Biochemist: The target is an RNA 2',3'-cyclic phosphodiesterase from Bacteroidota, possibly one domain of a longer protein. The binder is a nanobody, and numbers simply count along each chain. These are the starting sequences.
Target: MKRTFIAVDIIPGESLLRTLSVIRKKLADEKIKWTDTGKMHLTLAFIGDTEEEIIRKIAEEVPQIAAETETFNFSVAGLGVFPGLINPRVLWAGIKNFESLNSLQEKISGFLNTLYIMTRDREFKPHLTLGRIKYLRNTANLESLLTEFREEEFQSVRVKEVIYYESILRPEGPQYIPIITAALKA
Starting nanobody: QVQLVESGGGLVQAGGSLRLSCAVSGRTLGNLQVGWFRQAPGKEREFVAGIFWDDDDTYVADSAKGRFTISRDNAKNSVYLQMDSLKPEDTALYYCAATDKDVGGDLLGEGGVGYWGQGTQVTVSS

Predicted structure:
């Protein structure tokens, strides 16, 4: 048994990293657990505990699905919070122009359903978690950032591959090991 | 395989109390974010309460704040929702929900729940 999921990586570029630095500096006095910029991704399917036979089937099919999908772009744009401004818990960056990403996700989910793996009970609305808010001493800086970056594009991401990952829990945090890296159609 | 089994639902008069239980098997409770969602007829499923990164990292939705308390018992590998001062609008099917802490899920975010229970009915009458 291995814990597995399917994702596309987000490798932050210079512009996104500068924006993250501005955000983190402005919120430096707040109690926030920030996402590791080296582990950013968008999960297309969370699978969880997976038997070796099923892992093999997924690893065989994911490249075939990827080969049917042309490379595409989506945008990381906009800043928001869950559940809302009154008691914010999750700070996130939005995902825009994600029609092709949604199509890829639907193909993957359709295949996983043939294996009796239910991966989503709601509409696909992707976001990139930037941090978890444990405590805010003052909401003014967060509100200012949300206003300033509401519509700002941080990065265009070119998707060239989809990755089937194993996740291993380590004392220093999760380790993600590619089981298969599948290239999209160029 | 992770399984979540809810119990403790039922019929109660307004102002009354219920305690829901979620028995977790197939995973040590400390490796999970665990919480409760509810779905009233004709409405979307909504978050109620959760325990996230450690025992003190809890969050209760505003509609239930001050009335509902989430807790866990590691020895029984179980999570509880204590519901006090119940109102007719709390009537819903209540689901235990969980996700592994290490795979990028978040109970509050989209695509965050990895495991669902079957639900237990709570009905609050006037």
């Amino acid at each position: 048994m291995k814990r597995t999921f399917i994702a596309v990586d987000i490798i932050p570029g210079e512009s996104l990293l500068r924006t993250l630095s501005v955000i983190r500096k402005k919120l430096a006095d707040e109690k926030i657990k920030w996402t590791d910029t080296g582990k950013m991704h968008l999960t297309l399917a969370f699978i969880g505990d997976t038997e070796e036979e099923i892992i093999r089937k997924i690893a065989e099919e994911v490249p075939q699905i990827a080969a049917e999908t042309e490379t595409f772009n989506f945008s990381v744009a906009g800043l928001g919070v869950f559940p809302g401004l009154i008691n914010p818990r999750v700070l996130w960056a939005g995902i825009k122009n994600f029609e092709s990403l949604n199509s890829l996700q639907e193909k993957i989910s359709g295949f996983l359903n043939t294996l009796y793996i239910m991966t989503r009970d709601r509409e696909f609305k992707p976001h990139l978690t930037l941090g978890r808010i444990k405590y805010l001493r003052n909401t003014a800086n967060l509100e200012s950032l949300l206003t300033e970056f509401r519509e700002e594009e941080f990065q265009s991401v070119r998707v060239k591959e989809v990755i089937y990952y194993e996740s291993i829990l380590r004392p220093e945090g999760p380790q993600y090991i590619p089981i298969i890296t599948a290239a999209l159609k160029a | 395989q992770v399984q979540l089994v809810e119990s403790g639902g039922g019929l109660v008069q307004a102002g009354g109390s219920l305690r829901l239980s979620c028995a977790v098997s197939g995973r040590t409770l400390g490796n999970l974010q665990v919480g409760w969602f509810r779905q009233a007829p004709g409405k979307e499923r909504e978050f109620v309460a959760g325990i996230f990164w450690d025992d003190d990292d809890t969050y209760v939705a505003d509609s239930a704040k001050g009335r509902f308390t989430i807790s866990r018992d590691n020895a029984k590998n179980s999570v509880y929702l204590q519901m006090d001062s119940l109102k007719p609008e709390d009537t819903a099917l209540y689901y235990c929900a969980a996700t592994d802490k290490d795979v990028g899920g978040d109970l509050l975010g989209e695509g965050g729940v990895g495991y669902w229970g079957q639900g237990t009915q709570v009905t609050v009458s006037s």
What does the target's site look like?

Structural biologist: It is a mix of strands and loops, rich in positive charge. R3, R89, R122 and R132 stand among greasy residues such as F5, F46, F82 and V90, with one acid, D121, towards the edge. Keep in mind that the structures and the outcomes are all computed; nobody has measured binding.

Biochemist: And how does the starting nanobody sit there?

Structural biologist: In the model, three binder acids form salt bridges with target arginines: D57 with R89 and R132, D102 with R3, and D106 with R132. Binder F52 and W53 lie against R132, Y59 covers P83, N87 and R89, and V103 meets F5 and F46.

Biochemist: The first design carries two edits in CDR3, V103L and G109I. How does it do?

Structural biologist: It comes out ahead in the prediction and becomes the running best. V103 touches F5 and F46; L103 keeps F46, gives up F5, and adds R3 and S167. G109 hardly meets F82 and H127, while I109 rests on V90. Y59 loses N87 and R89 in exchange. Larger greasy side chains probably cover this patch better, but the edits come together, so neither earns the credit alone.

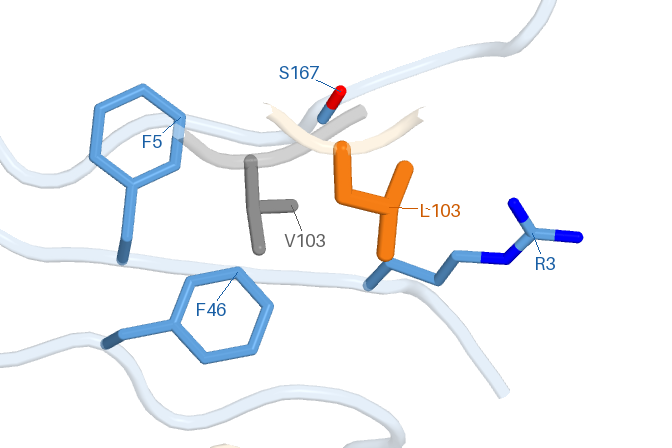
V103L, with the old side chain in gray, the new one in orange, and target residues R3, F5, F46 and S167 in blue. Each close-up shows one of several predicted models, with close polar atoms joined by dashes; the discussion ignores those that don't recur across predictions.

Biochemist: Next come two CDR2 edits, F52Y and D57T.

Structural biologist: The pair scores level with the running best, so it isn't carried forward. F52 has only slight contact with R89, and Y52 lies against it. D57 has a salt bridge with R89; T57 has no charge to offer and merely touches the same arginine. The added contact may offset the lost charge pair.

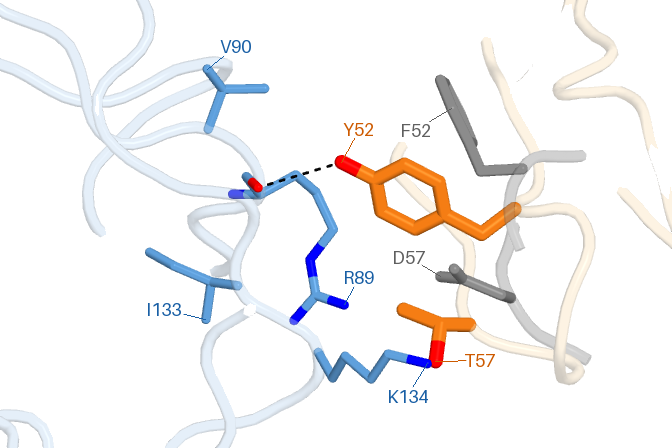
F52Y and D57T, shown with target residues R89, V90, I133 and K134.

Biochemist: In CDR3, the next edit is E110G.

Structural biologist: The prediction barely moves, and the running best stays. E110 lies against R122 and F124 but also sits near D121, another acid. G110 has almost no contact. Meanwhile I109 gains F82 and H127, and the backbone of G111 hydrogen-bonds to D121. Relief from the acid-acid repulsion may help balance the lost contacts.

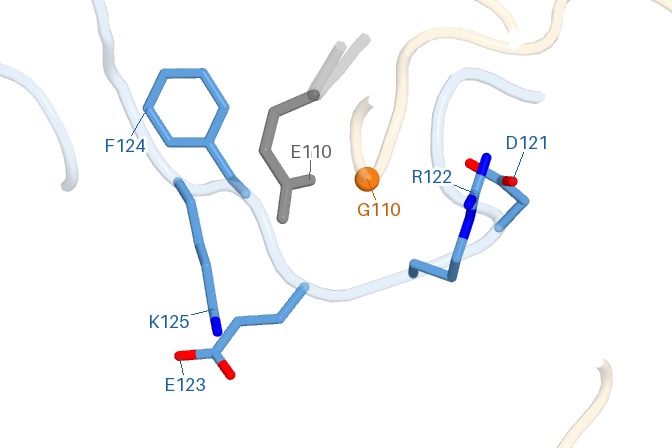
E110G, shown with target residues D121, R122, E123, F124 and K125.

Biochemist: Then Y59K, at the end of CDR2.

Structural biologist: Again there is no real change, and the edit is left out. Y59 rests on P83, whereas K59 ends up near R89, positive beside positive. The binder shifts in the model: D57 loses its salt bridge with R89 and D106 loses its own with R132, while R27 settles on R3 and D102 gains a hydrogen bond to S167. Those losses look costly on paper, and the contacts don't explain why the score holds.

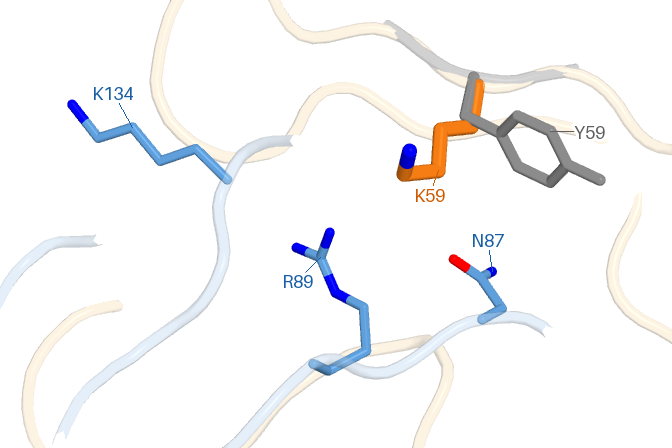
Y59K, with the old binder laid onto the new pose, shown with target residues N87, R89 and K134.

Biochemist: What about D102E, in the middle of CDR3?

Structural biologist: It scores about the same as the running best, which stands. D102 has a salt bridge with R3 and touches L169. E102 keeps L169, but the modelled salt bridge is gone. Glutamate is still an acid, only longer, so the negative charge remains in the area, which may be why little changes.

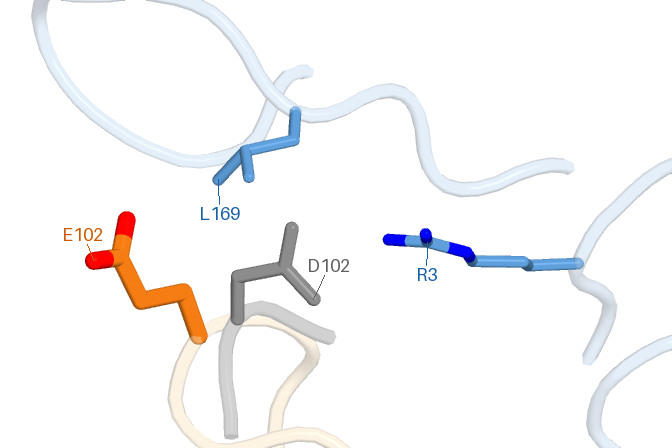
D102E, shown with target residues R3 and L169.

Biochemist: The next edit puts an acid late in CDR3: G112D.

Structural biologist: The modelled interface improves, and G112D joins the running best. G112 scarcely meets F46, and D112 lies against it. The binder also shifts: Y59 regains N87 and R89, and R27 settles on R3, while W53 loses K134 and L103 loses R3. An acid against a phenylalanine isn't an obvious gain, so the contacts leave the cause open.

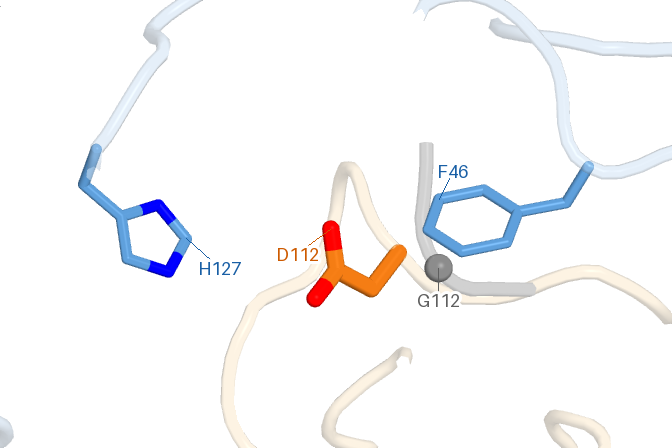
G112D, shown with target residues F46 and H127.

Biochemist: Now a pair in separate loops, G26H in CDR1 and G105D in CDR3.

Structural biologist: This design comes out behind in the prediction and is dropped. D105 does form salt bridges with K33 and R132, where the backbone of G105 has a hydrogen bond to R132. H26 finds no lasting contact. The binder moves, and R27 loses R3 while W53 loses R132. The new charge pairs may not repay that shift, though the two edits can't be separated.

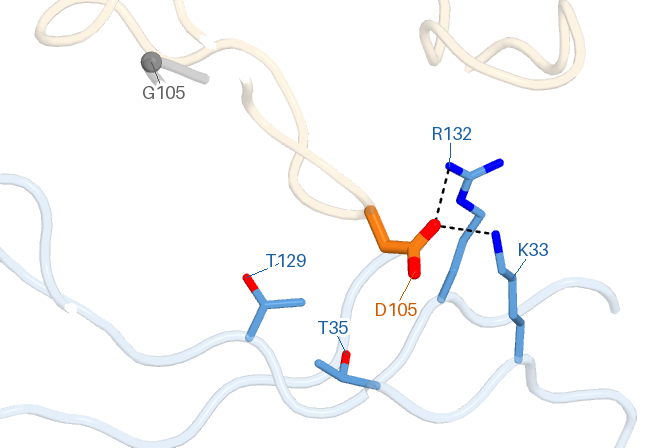
G105D, with the old binder laid onto the new pose, shown with target residues K33, T35, T129 and R132.

Biochemist: The next design has one edit near the end of CDR3, G114L.

Structural biologist: It lands level with the running best, so nothing is carried over. G114 just grazes M118, and L114 rests on F46, greasy against greasy. At the same time D100 loses its salt bridge with R3. The gain and the loss may cancel.

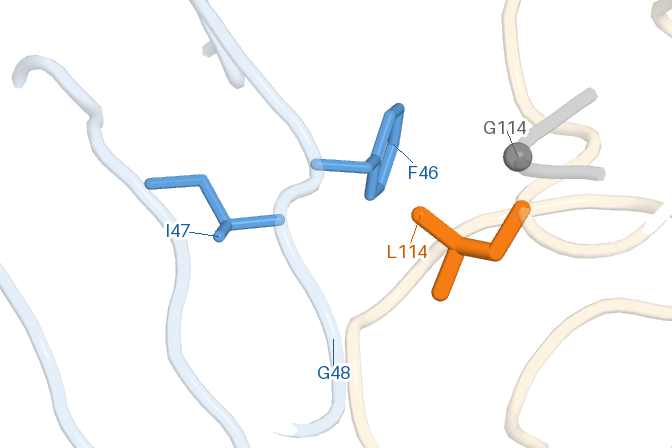
G114L, shown with target residues F46, I47 and G48.

Biochemist: F52Y comes up again, this time alone.

Structural biologist: The score hardly changes, and the running best keeps F52. In this background F52 has little contact with R89, and Y52 turns to R132 instead. Both side chains are aromatic and F52 has little here to lose, which would fit a level result.

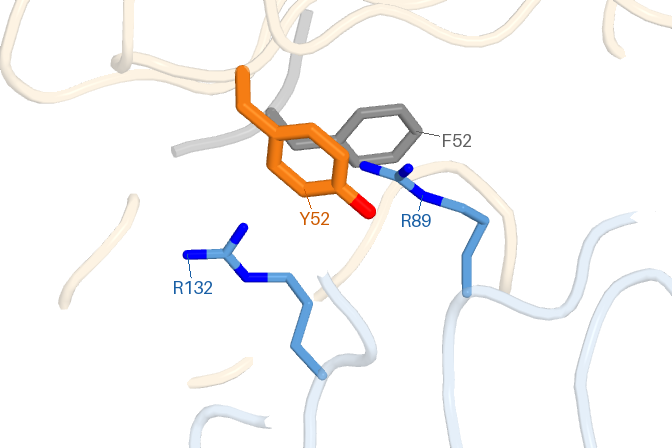
F52Y, shown with target residues R89 and R132.

Biochemist: Two CDR3 leucines change next: L103N and L108Y.

Structural biologist: The modelled interface deteriorates, and both leucines stay. L103 touches F5 and F46, but N103 reaches only F46. Y108 actually spreads its contacts from R89 alone to P83, R89 and V90, and D106 gains hydrogen bonds to H127 and T129. The polar asparagine probably suits the phenylalanines less well, but no design here tests it without L108Y.

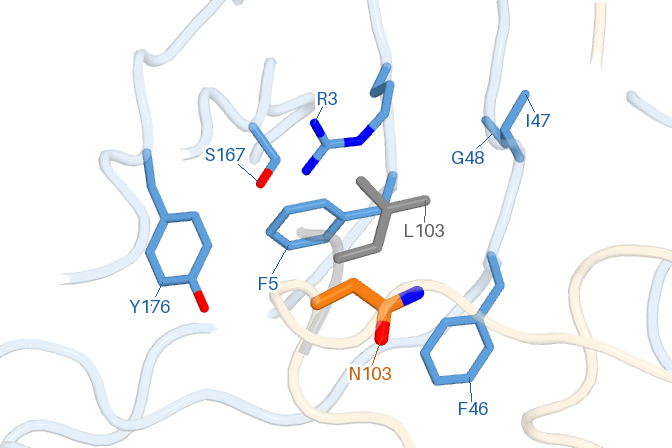
L103N, shown with target residues R3, F5, F46, I47, G48, S167 and Y176.

Biochemist: In CDR1, the edit is N31K.

Structural biologist: It scores far below the running best and is rejected. N31 only brushes L169, and K31 has no lasting contact at all. The whole binder shifts. D54 and D55 pick up salt bridges with R132, and D54 with K33 too, but R27 loses R3, W53 loses R132 and Y59 loses P83. One more positive charge facing a positive site may be what unsettles the pose.

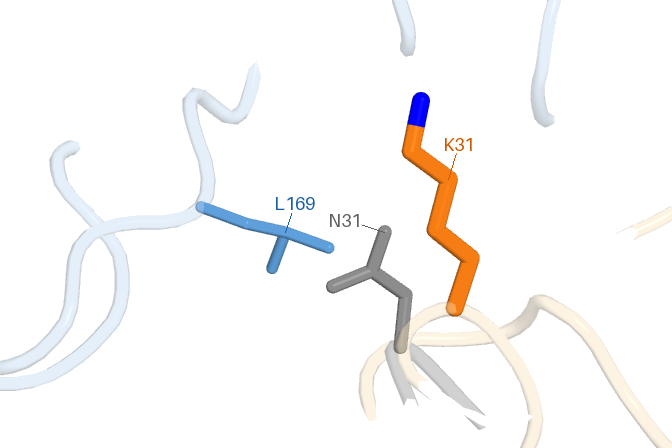
N31K, shown with target residue L169.

Biochemist: Then W53Q in CDR2 together with D102L in CDR3.

Structural biologist: This one falls far behind in the prediction, so W53 and D102 remain. The model no longer settles on one placement, so the new side chains' contacts can't be read. What is at stake is clear: W53 lies against R132, while D102 has a salt bridge with R3, touches L169 and P174, and hydrogen-bonds to S167 through its backbone. Leucine has no charge for R3, which may matter, but the share due to each edit is unknown.

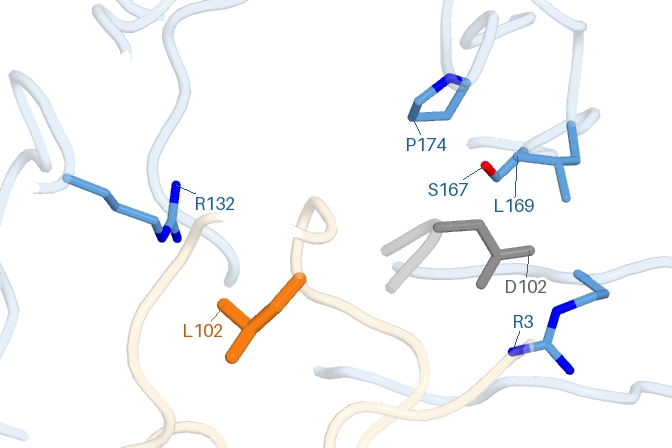
D102L, laid onto the earlier design's pose, shown with target residues R3, R132, S167, L169 and P174.

Biochemist: Position 108 returns, now as L108G.

Structural biologist: It comes out ahead, and L108G enters the running best. L108 rests on R89, and G108 touches nothing steadily. Elsewhere, F52 now lies against R89, D62 meets I86, and D106 gains a hydrogen bond to T129. Removing the bulky side chain may make room for F52 at that arginine.

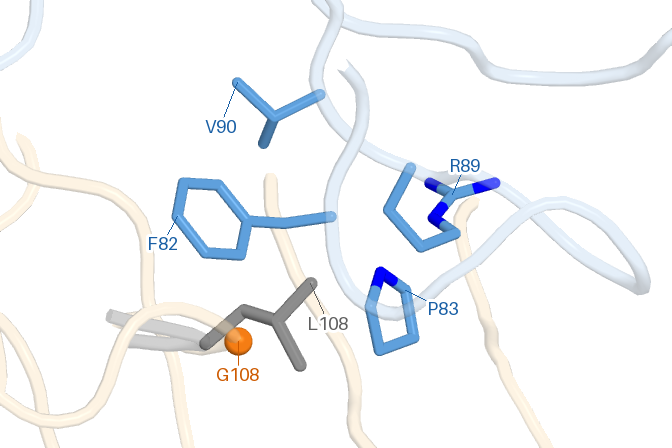
L108G, shown with target residues F82, P83, R89 and V90.

Biochemist: With that in place, the next design pairs F52Y with G111S.

Structural biologist: It scores below the running best and is set aside. F52 lies against R89; Y52 leaves it to touch and hydrogen-bond to R132. S111, like G111, makes only faint contact. R27 loses R3 and W53 loses R132. The lost cover on R89 may count, but this design can't say which edit is responsible.

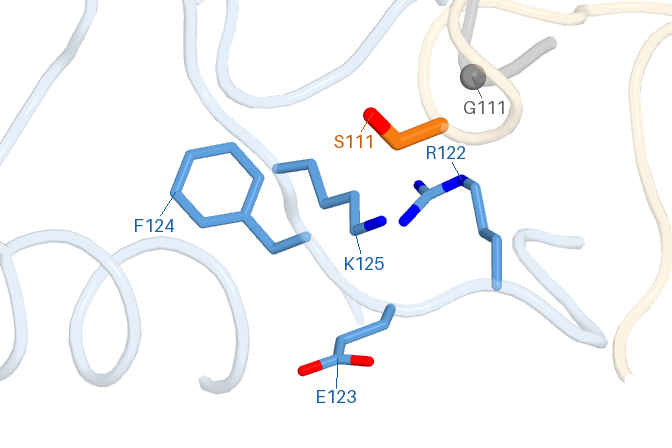
G111S, shown with target residues R122, E123, F124 and K125.

Biochemist: And F52Y by itself in this same background?

Structural biologist: The modelled interface deteriorates badly, and F52 stays. The side chain again trades R89 for R132. So the tyrosine is enough to cause a setback without the serine. Unlike in the earlier background, F52 now has a real contact with R89 to lose, which may explain the different result. Why the tyrosine alone does worse than the pair, the contacts don't show.

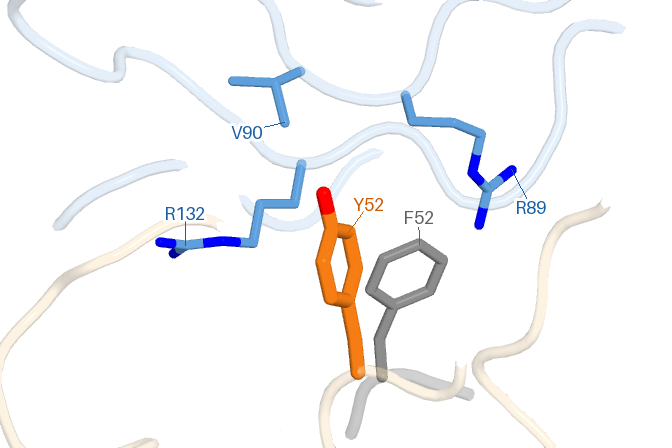
F52Y, shown with target residues R89, V90 and R132.

Biochemist: Which design is the overall best, then?

Structural biologist: The one carrying V103L, G109I, G112D and L108G. It scores far above the start, and its predicted interface is held with moderate confidence.
Best nanobody: QVQLVESGGGLVQAGGSLRLSCAVSGRTLGNLQVGWFRQAPGKEREFVAGIFWDDDDTYVADSAKGRFTISRDNAKNSVYLQMDSLKPEDTALYYCAATDKDLGGDLGIEGDVGYWGQGTQVTVSS

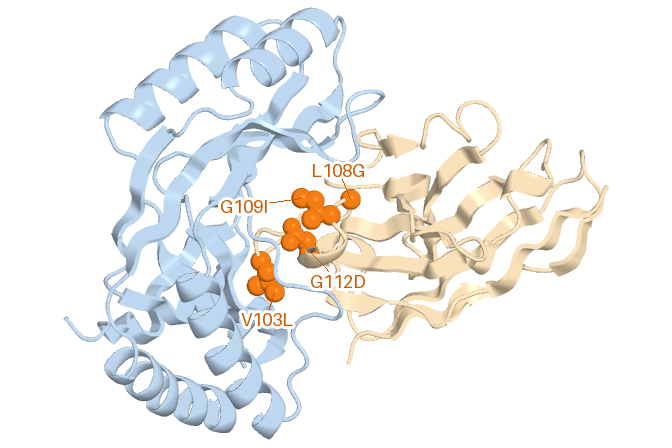
The whole complex, with the target in pale blue, the binder in pale orange, and the side chains that differ from the start as orange spheres.

Biochemist: What does this target want from a binder?

Structural biologist: The predictions favor acids placed to meet its arginines. In the best design, D57 pairs with R89, D100 and D102 with R3, D106 with R132, and E110 with R122. They aren't equally strict: D102E, E110G, and D57T alongside F52Y all score level. Leucine at 102 belongs to a design that collapses, but W53Q is there too.

Biochemist: And the greasy and aromatic positions?

Structural biologist: Keep a greasy side chain at 103 for F46, and one at 109 for F82, V90 and H127. That advice is tentative, since those edits arrive together and asparagine at 103 is tried only beside L108Y. Keep W53 against R132, with the same caution. Phenylalanine at 52 suits R89 once 108 is glycine; tyrosine is tolerated before that change and costly after it. Position 59 is more forgiving, as lysine there scores level.

Biochemist: What should a designer avoid?

Structural biologist: Above all, lysine at 31, where the site is already positive. Avoid bulk at 108 too, since glycine beats leucine there. Aspartate at 112 is favored, though its contact with F46 doesn't say why. And don't simply count contacts: the design with G105D gains salt bridges and still falls behind, while L108G gives up a contact and comes out ahead. What the predictions reward is the fit of the whole interface.